User: The target is a PepSY domain-containing protein from Gammaproteobacteria.
Target sequence: MKKLTAFILGFSLTLASPQLLAHSDHSDAEPITHDEASTKSQQVLEKLVSSKKLAGSWSLAKAKDLSPKKSHHGDTVWVALFVNADEKDGNKQHLYIVLDEVGNVLSAEHTEKL
Starting binder, a 70-residue minibinder and the first reference: SLRREREREFLAEVEALGLSPEDMAFVRRNADSLFYYNANEQGGLLDPDDPADREAFERVLAEAKRLAAQ

Modelled complex:
């Protein structure tokens, strides 16, 4: 967990400020744009590489697709597909980063699970 | 919602780590924030059988407990 600084700040506000937690629920968040979703998904990919969850060859991957999709619950989410042909395990050559409408990460997995 | 489903899956993964009852209660009370951090910083990848994932989560948990105590 090399990037705890942002978590610590956000977590402190959540725990130390019950009133802020109640006011900052879903009411203040705005849907993100396609460009914002692109930037966020790229940042998630970079974090996975820097934390060694993904091999360094993933640092060159670009989003092959980025589109809103419906989950099986009916939620609209952003799905970013990254492809890395250099990954030796064929089952791991696709990475799906899923964001909610306001840009919170929901998952990063090698199968599209919606 | 998909968020709640992923949060439930995250909690199941944390439970499989075998934390003390007190630590697991802390996780359940703070599930939203811990899920958010894990998803945003680790991409939601917590494999309870992977020692690196266990160690990383335990560090996050220790820091979260320190922040809650200040």
């Amino acid at each position: 967990m090399k990037k705890l600084t942002a978590f610590i700040l956000g977590f402190s506000l959540t725990l130390a400020s019950p009133q802020l937690l109640a006011h900052s629920d879903h009411s203040d968040a705005e849907p993100i744009t396609h460009d914002e979703a692109s930037t966020k998904s790229q940042q998630v990919l970079e974090k996975l590489v820097s934390s060694k969850k993904l091999a360094g060859s993933w640092s060159l991957a670009k989003a092959k697709d980025l589109s809103p999709k419906k989950s099986h619950h009916g939620d609209t989410v952003w799905v970013a597909l990254f492809v890395n042909a250099d990954e030796k395990d064929g089952n791991k050559q696709h990475l799906y980063i899923v964001l909610d409408e306001v840009g919170n990460v929901l998952s990063a997995e090698h199968t599209e699970k919606l | 919602s998909l968020r709640r489903e992923r949060e439930r899956e995250f909690l199941a993964e944390v439970e499989a780590l075998g934390l003390s009852p007190e630590d697991m209660a802390f996780v359940r009370r703070n599930a939203d924030s811990l899920f958010y951090y894990n998803a945003n910083e680790q991409g939601g990848l917590l494999d309870p059988d992977d020692p690196a994932d266990r160690e990383a989560f335990e560090r996050v948990l220790a820091e979260a407990k320190r922040l809650a105590a200040q």
All effects discussed here, like the structures themselves, are computed at the binding interface, not measured. The first step puts methionine in place of Glu5, leucine in place of Glu9, methionine in place of Phe35 and valine in place of Asp53. Should we expect the binder to improve?

Expert: No, expect a large decline; the reference stays. In the reference, binder Glu5 hydrogen-bonds to target His72 and His73, while Glu9 and Asp53 form salt bridges with target Lys113 and Lys53. Phe35 rests against target Leu106. The modelled variant has no trustworthy placement on the target. Three acidic side chains become nonpolar, which probably costs the polar pairings, though no single swap can be blamed.

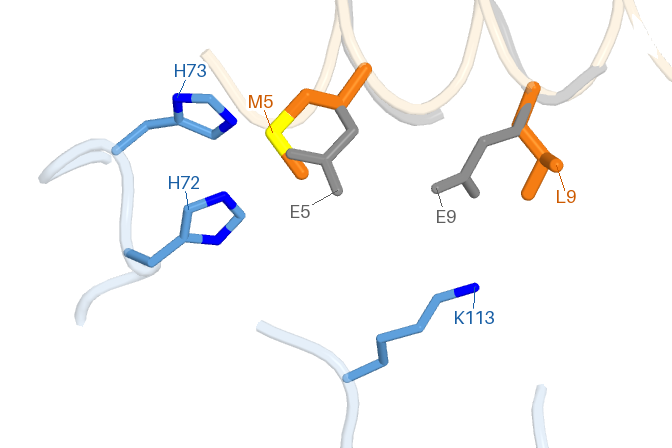
Methionine in place of Glu5 and leucine in place of Glu9, near target His72, His73 and Lys113 (old side chains gray, new ones orange, target residues blue), laid onto the earlier design's pose. These views use one predicted model apiece and draw its polar contacts as dashes; the text counts only contacts that most of the models share.

User: The next step works on helix 2: proline in place of Ser33, aspartate in place of Tyr36, serine in place of Ala39 and tyrosine in place of Gln42. Is it expected to increase the affinity of the binder for the target?

Expert: No; a large decrease is expected, and the reference stays. Ser33 touches target Phe11, Tyr36 lies on Asn104 and Ala39 on Val105, while Gln42 only grazes the target. The variant's binding pose can't be predicted with confidence. Proline strains a helix, and aspartate gives up tyrosine's broad ring, so either may contribute.

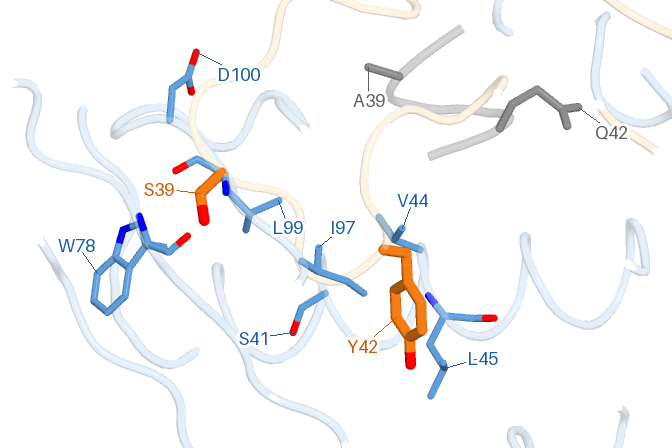
Tyrosine in place of Gln42 and serine in place of Ala39, laid onto the earlier design's pose, with target residues including Val44, Leu45, Trp78 and Asp100.

User: Now alanine replaces Glu5, histidine replaces Phe26, tyrosine replaces Phe35 and methionine replaces Glu63. Is this binder a worse binder than the reference?

Expert: Yes, it is predicted to bind far worse, and the reference is kept. Alanine cannot make Glu5's hydrogen bonds to target His72 and His73. Tyrosine adds a polar hydroxyl to a ring that sits on nonpolar Leu106. Phe26 has no steady contact and Glu63 only brushes Leu4. The lost histidine bonds are a plausible cause, but the model gives no reliable pose to check.

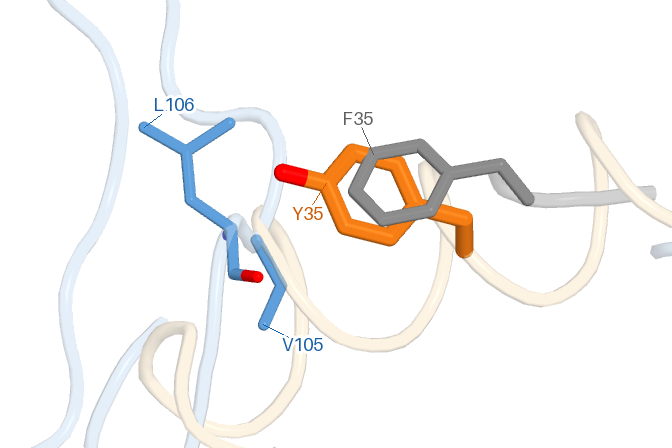
Tyrosine in place of Phe35, laid onto the earlier design's pose, near target Val105 and Leu106.

User: This step has proline in place of Ser33, valine in place of Tyr36, isoleucine in place of Val60 and glycine in place of Ala64. If we introduced all four, should we expect improvement?

Expert: No, expect no meaningful change; the reference carries on. Pro33 loses the contact with target Phe11, but Val36 still packs against Asn104. On helix 3, positions 60 and 64 have little or no contact before or after. The predicted pose shifts, and binder Arg3 gains a salt bridge with target Asp100. That gain may offset the loss at position 33.

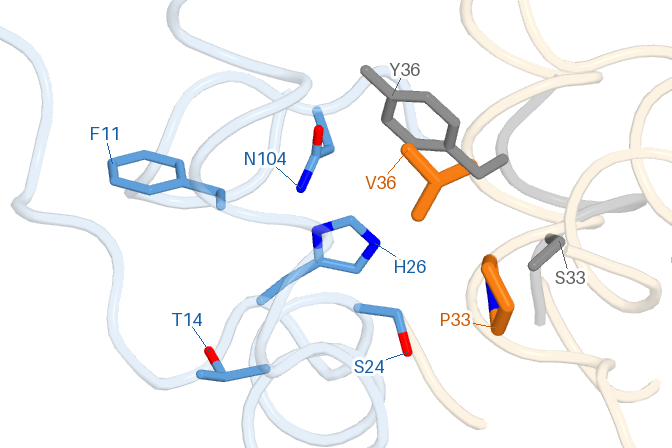
Proline in place of Ser33 and valine in place of Tyr36, with target Phe11, Thr14, Ser24, His26 and Asn104.

User: At the start of the binder, valine goes in place of Ser1 and threonine in place of Arg6. Is affinity expected to increase?

Expert: No; a large decrease is expected, so the reference is unchanged. Ser1 only skims target His73 and Asp75. Arg6, on helix 1, does more: its side chain hydrogen-bonds to the backbone of Lys113 and lies along that residue, despite their like charges. Threonine is much shorter and probably can't replace that reach. The variant's pose is too uncertain to confirm this.

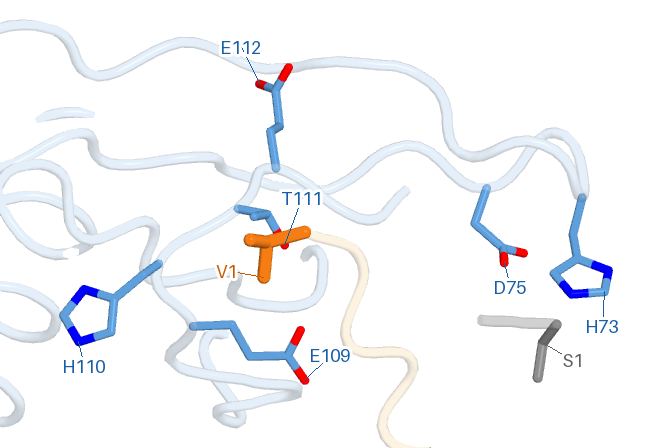
Valine in place of Ser1, laid onto the earlier design's pose, near target His73, Asp75 and residues 109 to 112.

User: Next come aspartate in place of Asn40 and aspartate in place of Glu41, near the end of helix 2. Is the result a worse binder than the reference?

Expert: Yes, it is predicted to bind far worse, and the reference holds. Asn40 hydrogen-bonds to target Lys40, makes a backbone hydrogen bond to Lys47 and packs on Val105; Glu41 forms a salt bridge with Lys47. Both new residues are acidic, which should suit lysines, so charge alone doesn't explain the drop. With no dependable pose, the cause stays open.

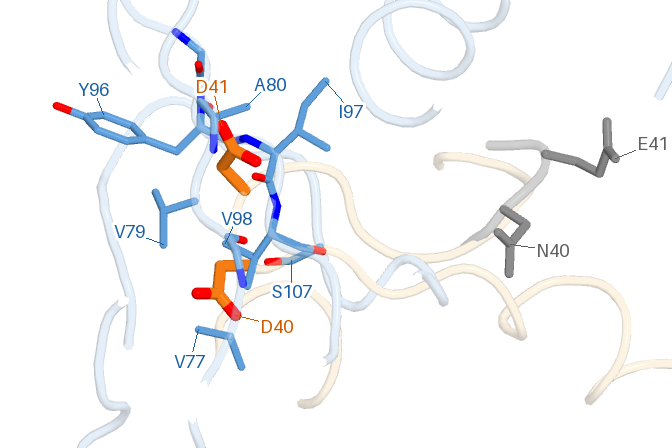
Aspartate in place of Asn40 and of Glu41, laid onto the earlier design's pose, with target residues including Val77, Trp78, Val98 and Ser107.

User: Take aspartate in place of Glu5, proline in place of Glu9, lysine in place of Arg59 and asparagine in place of Gln70. Should we expect the binder to improve?

Expert: No, expect a large decline, with the reference retained. Asp5 keeps a hydrogen bond to target His73 but loses the one to His72, perhaps because its side chain is shorter. Pro9 has no steady contact, so the salt bridge with Lys113 is gone. Positions 59 and 70 touch nothing steadily in either design. The pose also shifts, and the two helix 1 swaps can't be separated.

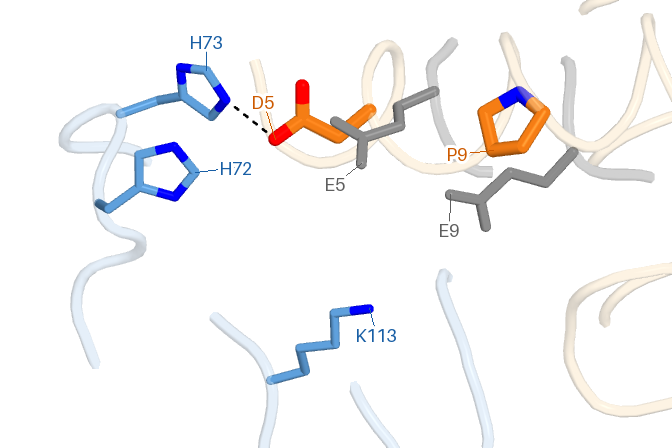
Aspartate in place of Glu5 and proline in place of Glu9, near target His72, His73 and Lys113.

User: What about leucine in place of Glu5 with phenylalanine in place of Arg6? Is that expected to increase affinity?

Expert: No; a large decrease is expected, and the reference remains. Both lost side chains are polar and engaged: Glu5 with target His72 and His73, Arg6 with the backbone of Lys113. Leucine and phenylalanine can't form those side-chain hydrogen bonds, a likely reason for the fall. No credible pose emerges for the pair.

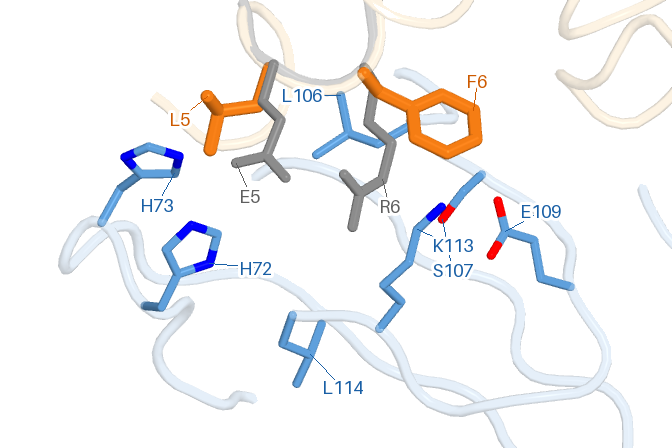
Phenylalanine in place of Arg6 and leucine in place of Glu5, laid onto the earlier design's pose, with target residues including His72, His73, Leu106 and Lys113.

User: Now isoleucine in place of Tyr37 and aspartate in place of Glu41, both on helix 2. Is this a worse binder than the reference?

Expert: No, it is predicted to bind better, and it becomes the new reference. Tyr37 packs on target Leu4 and Phe7; after a shift in pose, Ile37 packs on Phe11 and Leu15. Asp41 keeps the salt bridge with Lys47. A purely nonpolar side chain plausibly suits that greasy patch, though the two swaps are not tested apart.

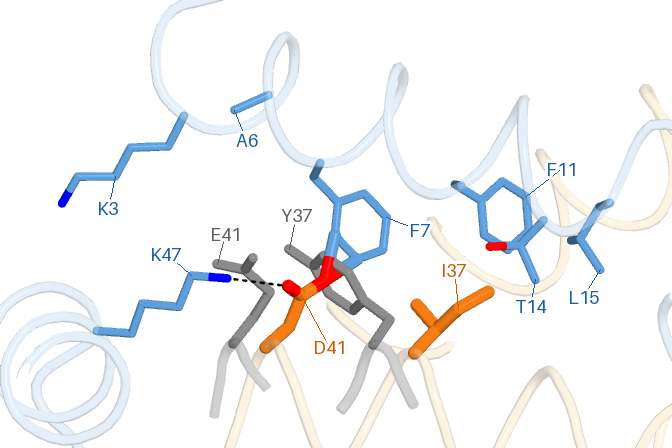
Isoleucine in place of Tyr37 and aspartate in place of Glu41, with target residues including Phe7, Phe11, Leu15 and Lys47.

User: From this new reference, proline goes in place of Tyr36 and tyrosine in place of Ile37. Should we expect improvement?

Expert: No, expect a large decline; the reference keeps Tyr36 and Ile37. Tyr36 packs on target Asn104, and Ile37 on Phe11 and Leu15. Proline within helix 2 may disturb the helix that presents both positions. Restoring tyrosine at 37 may also hurt, but the model offers no firm pose to divide the blame.

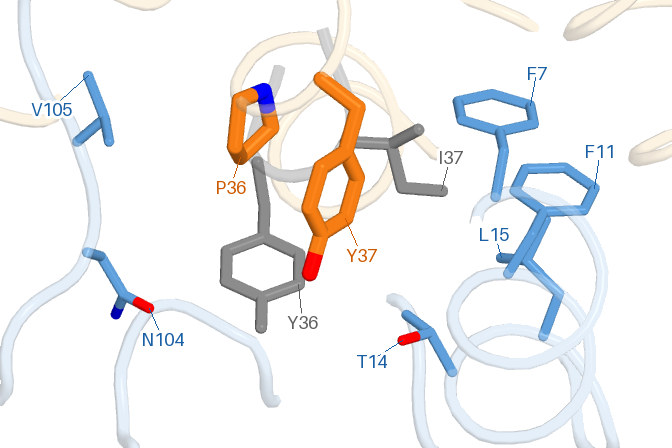
Tyrosine in place of Ile37 and proline in place of Tyr36, laid onto the earlier design's pose, with target residues including Phe11, Leu15, Asn104 and Val105.

User: This step combines alanine in place of Ser33, arginine in place of Tyr36, methionine in place of Leu45 and alanine in place of Glu58. Is affinity expected to increase?

Expert: Yes, an increase is expected, and all four swaps enter the reference. Met45, in the loop after helix 2, still packs on target Lys53 and now reaches Ala108 too; its long, nonpolar chain may help. Arg36 only lightly touches His23 and Asn104, Ala33 loses a faint contact with Leu20, and position 58 is uninvolved. The pose shifts and Asn40 loses its bond to Lys40, so the gain has no single clear source.

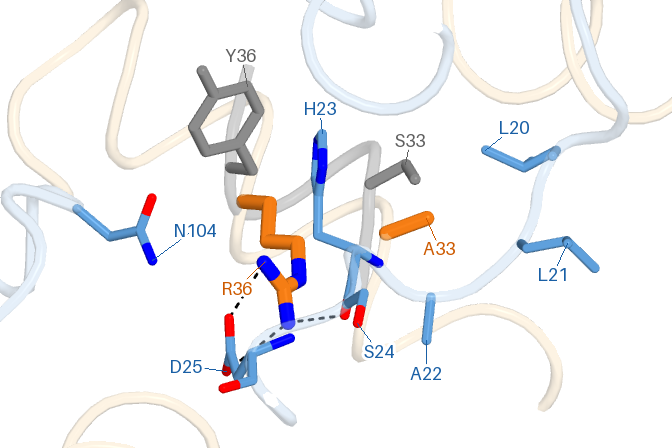
Arginine in place of Tyr36 and alanine in place of Ser33, with target residues including Leu20, His23, Ser24 and Asn104.

User: Arginine in place of Ala16 and asparagine in place of Arg28 come next. Is the binder worse than the reference with them?

Expert: No, it is predicted to bind better, and both swaps are carried forward. Neither position has a steady target contact before or after, so the contacts don't explain the gain.

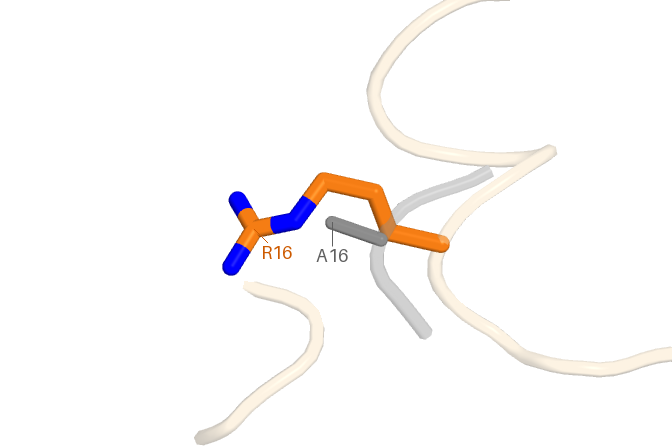
Arginine in place of Ala16, with no target residue close enough to be drawn.

User: Now threonine in place of Glu5 and threonine in place of Ala39. Should we expect the binder to improve?

Expert: No, expect a large decline, so the reference stands. Thr39 still packs on target Val105 and even adds a hydrogen bond to its backbone. Thr5, however, bonds only to His73, not to His72 as well. The shorter, uncharged side chain at 5 may be the costlier change, but the pose moves and the swaps come together.

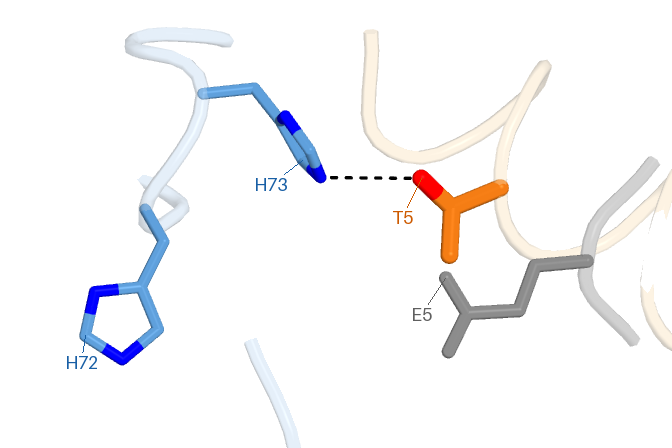
Threonine in place of Glu5, near target His72 and His73.

User: Leucine in place of Phe35 and glutamate in place of Asp41: is that expected to increase affinity?

Expert: No; a large decrease is expected, and the reference is not replaced. Glu41 keeps the salt bridge with target Lys47, but Leu35 loses Phe35's steady contact with Leu106. Elsewhere, Leu2 lets go of Leu114 and Gly43 loses its backbone hydrogen bond with Ala108. Losing the aromatic ring at 35 is a reasonable suspect.

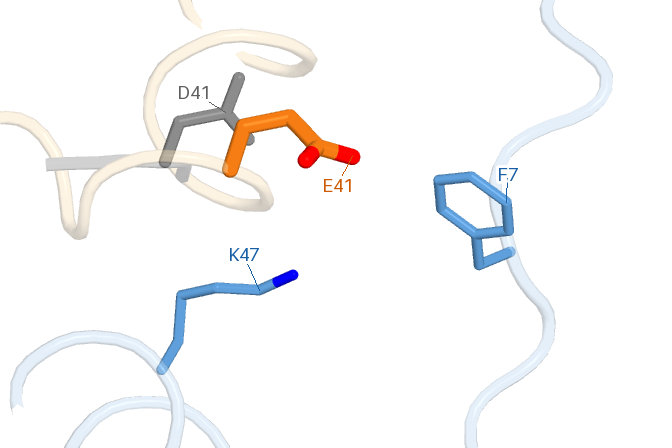
Glutamate in place of Asp41, with target Phe7 and Lys47.

User: Consider arginine in place of Glu9, alanine in place of Arg16, isoleucine in place of Arg36 and glutamine in place of Asp41. Is this a worse binder than the reference?

Expert: Yes, it is predicted to bind far worse, and the reference persists. Arg9 gains a salt bridge with target Glu109, where Glu9 sat near a like charge. Against that, Ile36 loses Arg36's hydrogen bond to Asn104, and uncharged Gln41 can't keep the salt bridge with Lys47. Those losses may outweigh the gain, although the pose shifts as well.

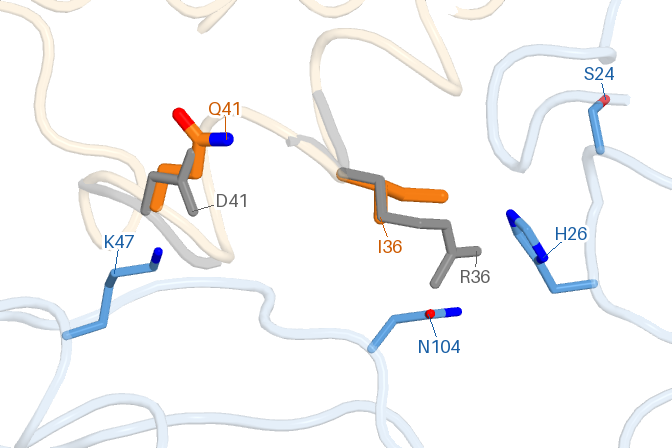
Isoleucine in place of Arg36 and glutamine in place of Asp41, with the old binder laid onto the new pose and target Ser24, His26, Lys47 and Asn104.

User: Next, aspartate in place of Ser1 and valine in place of Ala39. Should we expect improvement?

Expert: No, expect a decline; the reference is kept. Asp1 lands near target Asp75, an unfavorable pairing of like charges. Val39 packs on both Val105 and Leu106, but Phe35 loses its contact with Leu106. The bulkier residue may be crowding Phe35 out, and either swap could account for the drop.

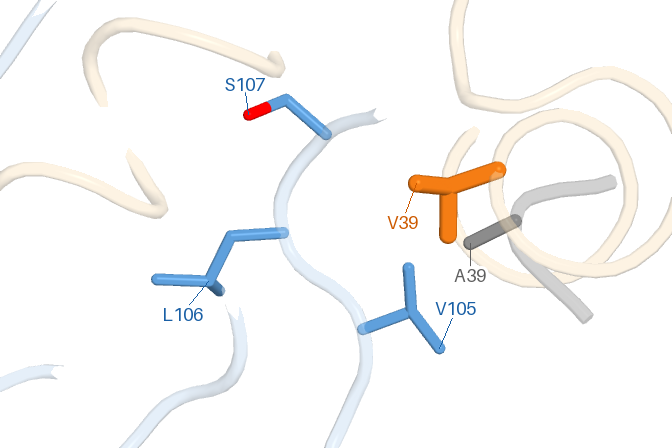
Valine in place of Ala39, near target Val105, Leu106 and Ser107.

User: Then isoleucine in place of Glu5 and alanine in place of Glu9. Is affinity expected to increase?

Expert: No; a decrease is expected, and the reference stays put. Ile5 packs on target His73 but can't replace Glu5's hydrogen bonds to His72 and His73. Ala9 makes no steady contact, though it also removes a like charge near Glu109. New contacts from Leu2 to Asp75 and Arg6 to Ser107 apparently don't compensate.

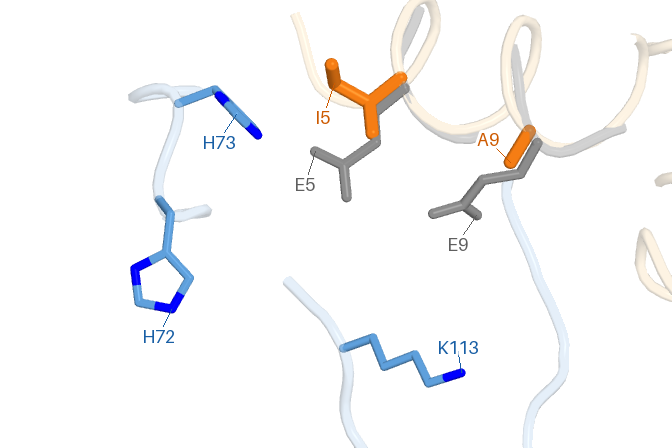
Isoleucine in place of Glu5 and alanine in place of Glu9, near target His72, His73 and Lys113.

User: And glutamine in place of both Asp41 and Asp53? Is the binder worse than the reference?

Expert: Yes, it is predicted to bind far worse, so the reference is unchanged. Asp41 and Asp53 form salt bridges with target Lys47 and Lys53. Gln41 barely meets Lys47, and Gln53 merely packs on Lys53. Losing both negative charges is the likeliest reason, even though Met45 gains contacts with Leu48 and Lys53 as the pose shifts.

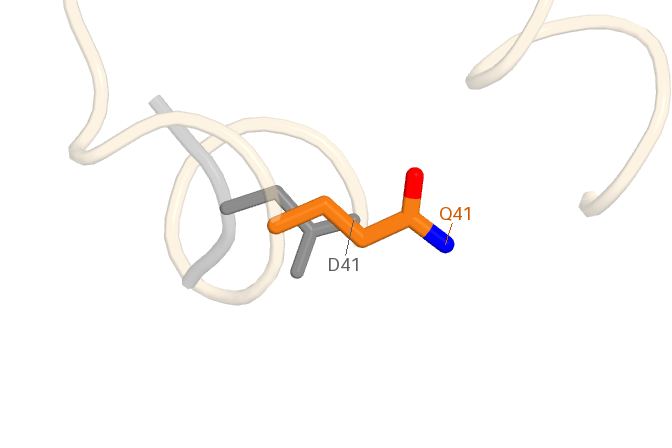
Glutamine in place of Asp41, with the old binder laid onto the new pose and no target residue close enough to be drawn.

User: Which design is the overall best, and what does this target want from a binder?

Expert: The best is the reference set by arginine at 16 and asparagine at 28, which also carries Ala33, Arg36, Ile37, Asp41, Met45 and Ala58. It is predicted to bind far better than the starting design.
Final sequence: SLRREREREFLAEVERLGLSPEDMAFVNRNADALFRINANDQGGMLDPDDPADREAFARVLAEAKRLAAQ

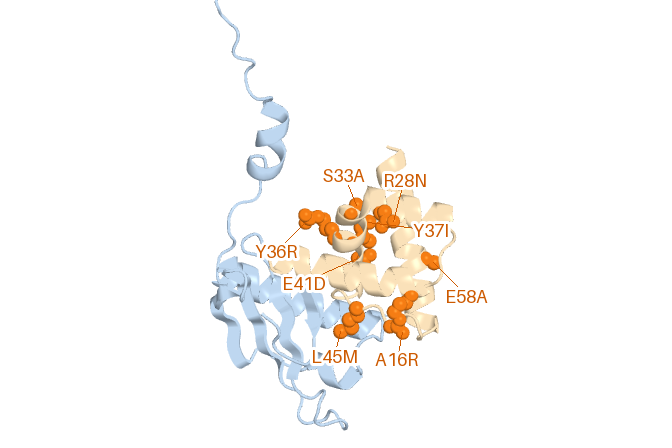
The whole final complex, with the target pale blue, the binder pale orange and the side chains that differ from the start as orange spheres.

The predictions favor acids facing the target's lysines: Asp53 toward Lys53, and aspartate at 41 toward Lys47, where glutamate also keeps the salt bridge but glutamine does not. They favor glutamate at 5, which reaches both His72 and His73; every replacement tried there comes with a decline, though always alongside other swaps. Arg6 looks worth keeping for its hold on Lys113's backbone.

On the nonpolar side, they favor phenylalanine at 35 against Leu106, a small alanine at 39 beside Val105, isoleucine at 37 and methionine at 45. Position 36 is less settled: arginine sits in the best design, and valine appears in a step with no meaningful change.

What to avoid is losing the charges at 41 and 53, trading Glu5 or Arg6 for nonpolar residues, and placing an acid at position 1 near Asp75. Proline at 9 or 36 appears only in steps with large declines, but proline at 33 is once tolerated. Glu9 remains a puzzle: every replacement accompanies a decline, yet in the best design it sits near like-charged Glu109. Since most swaps come in groups, these are leanings, not isolated effects.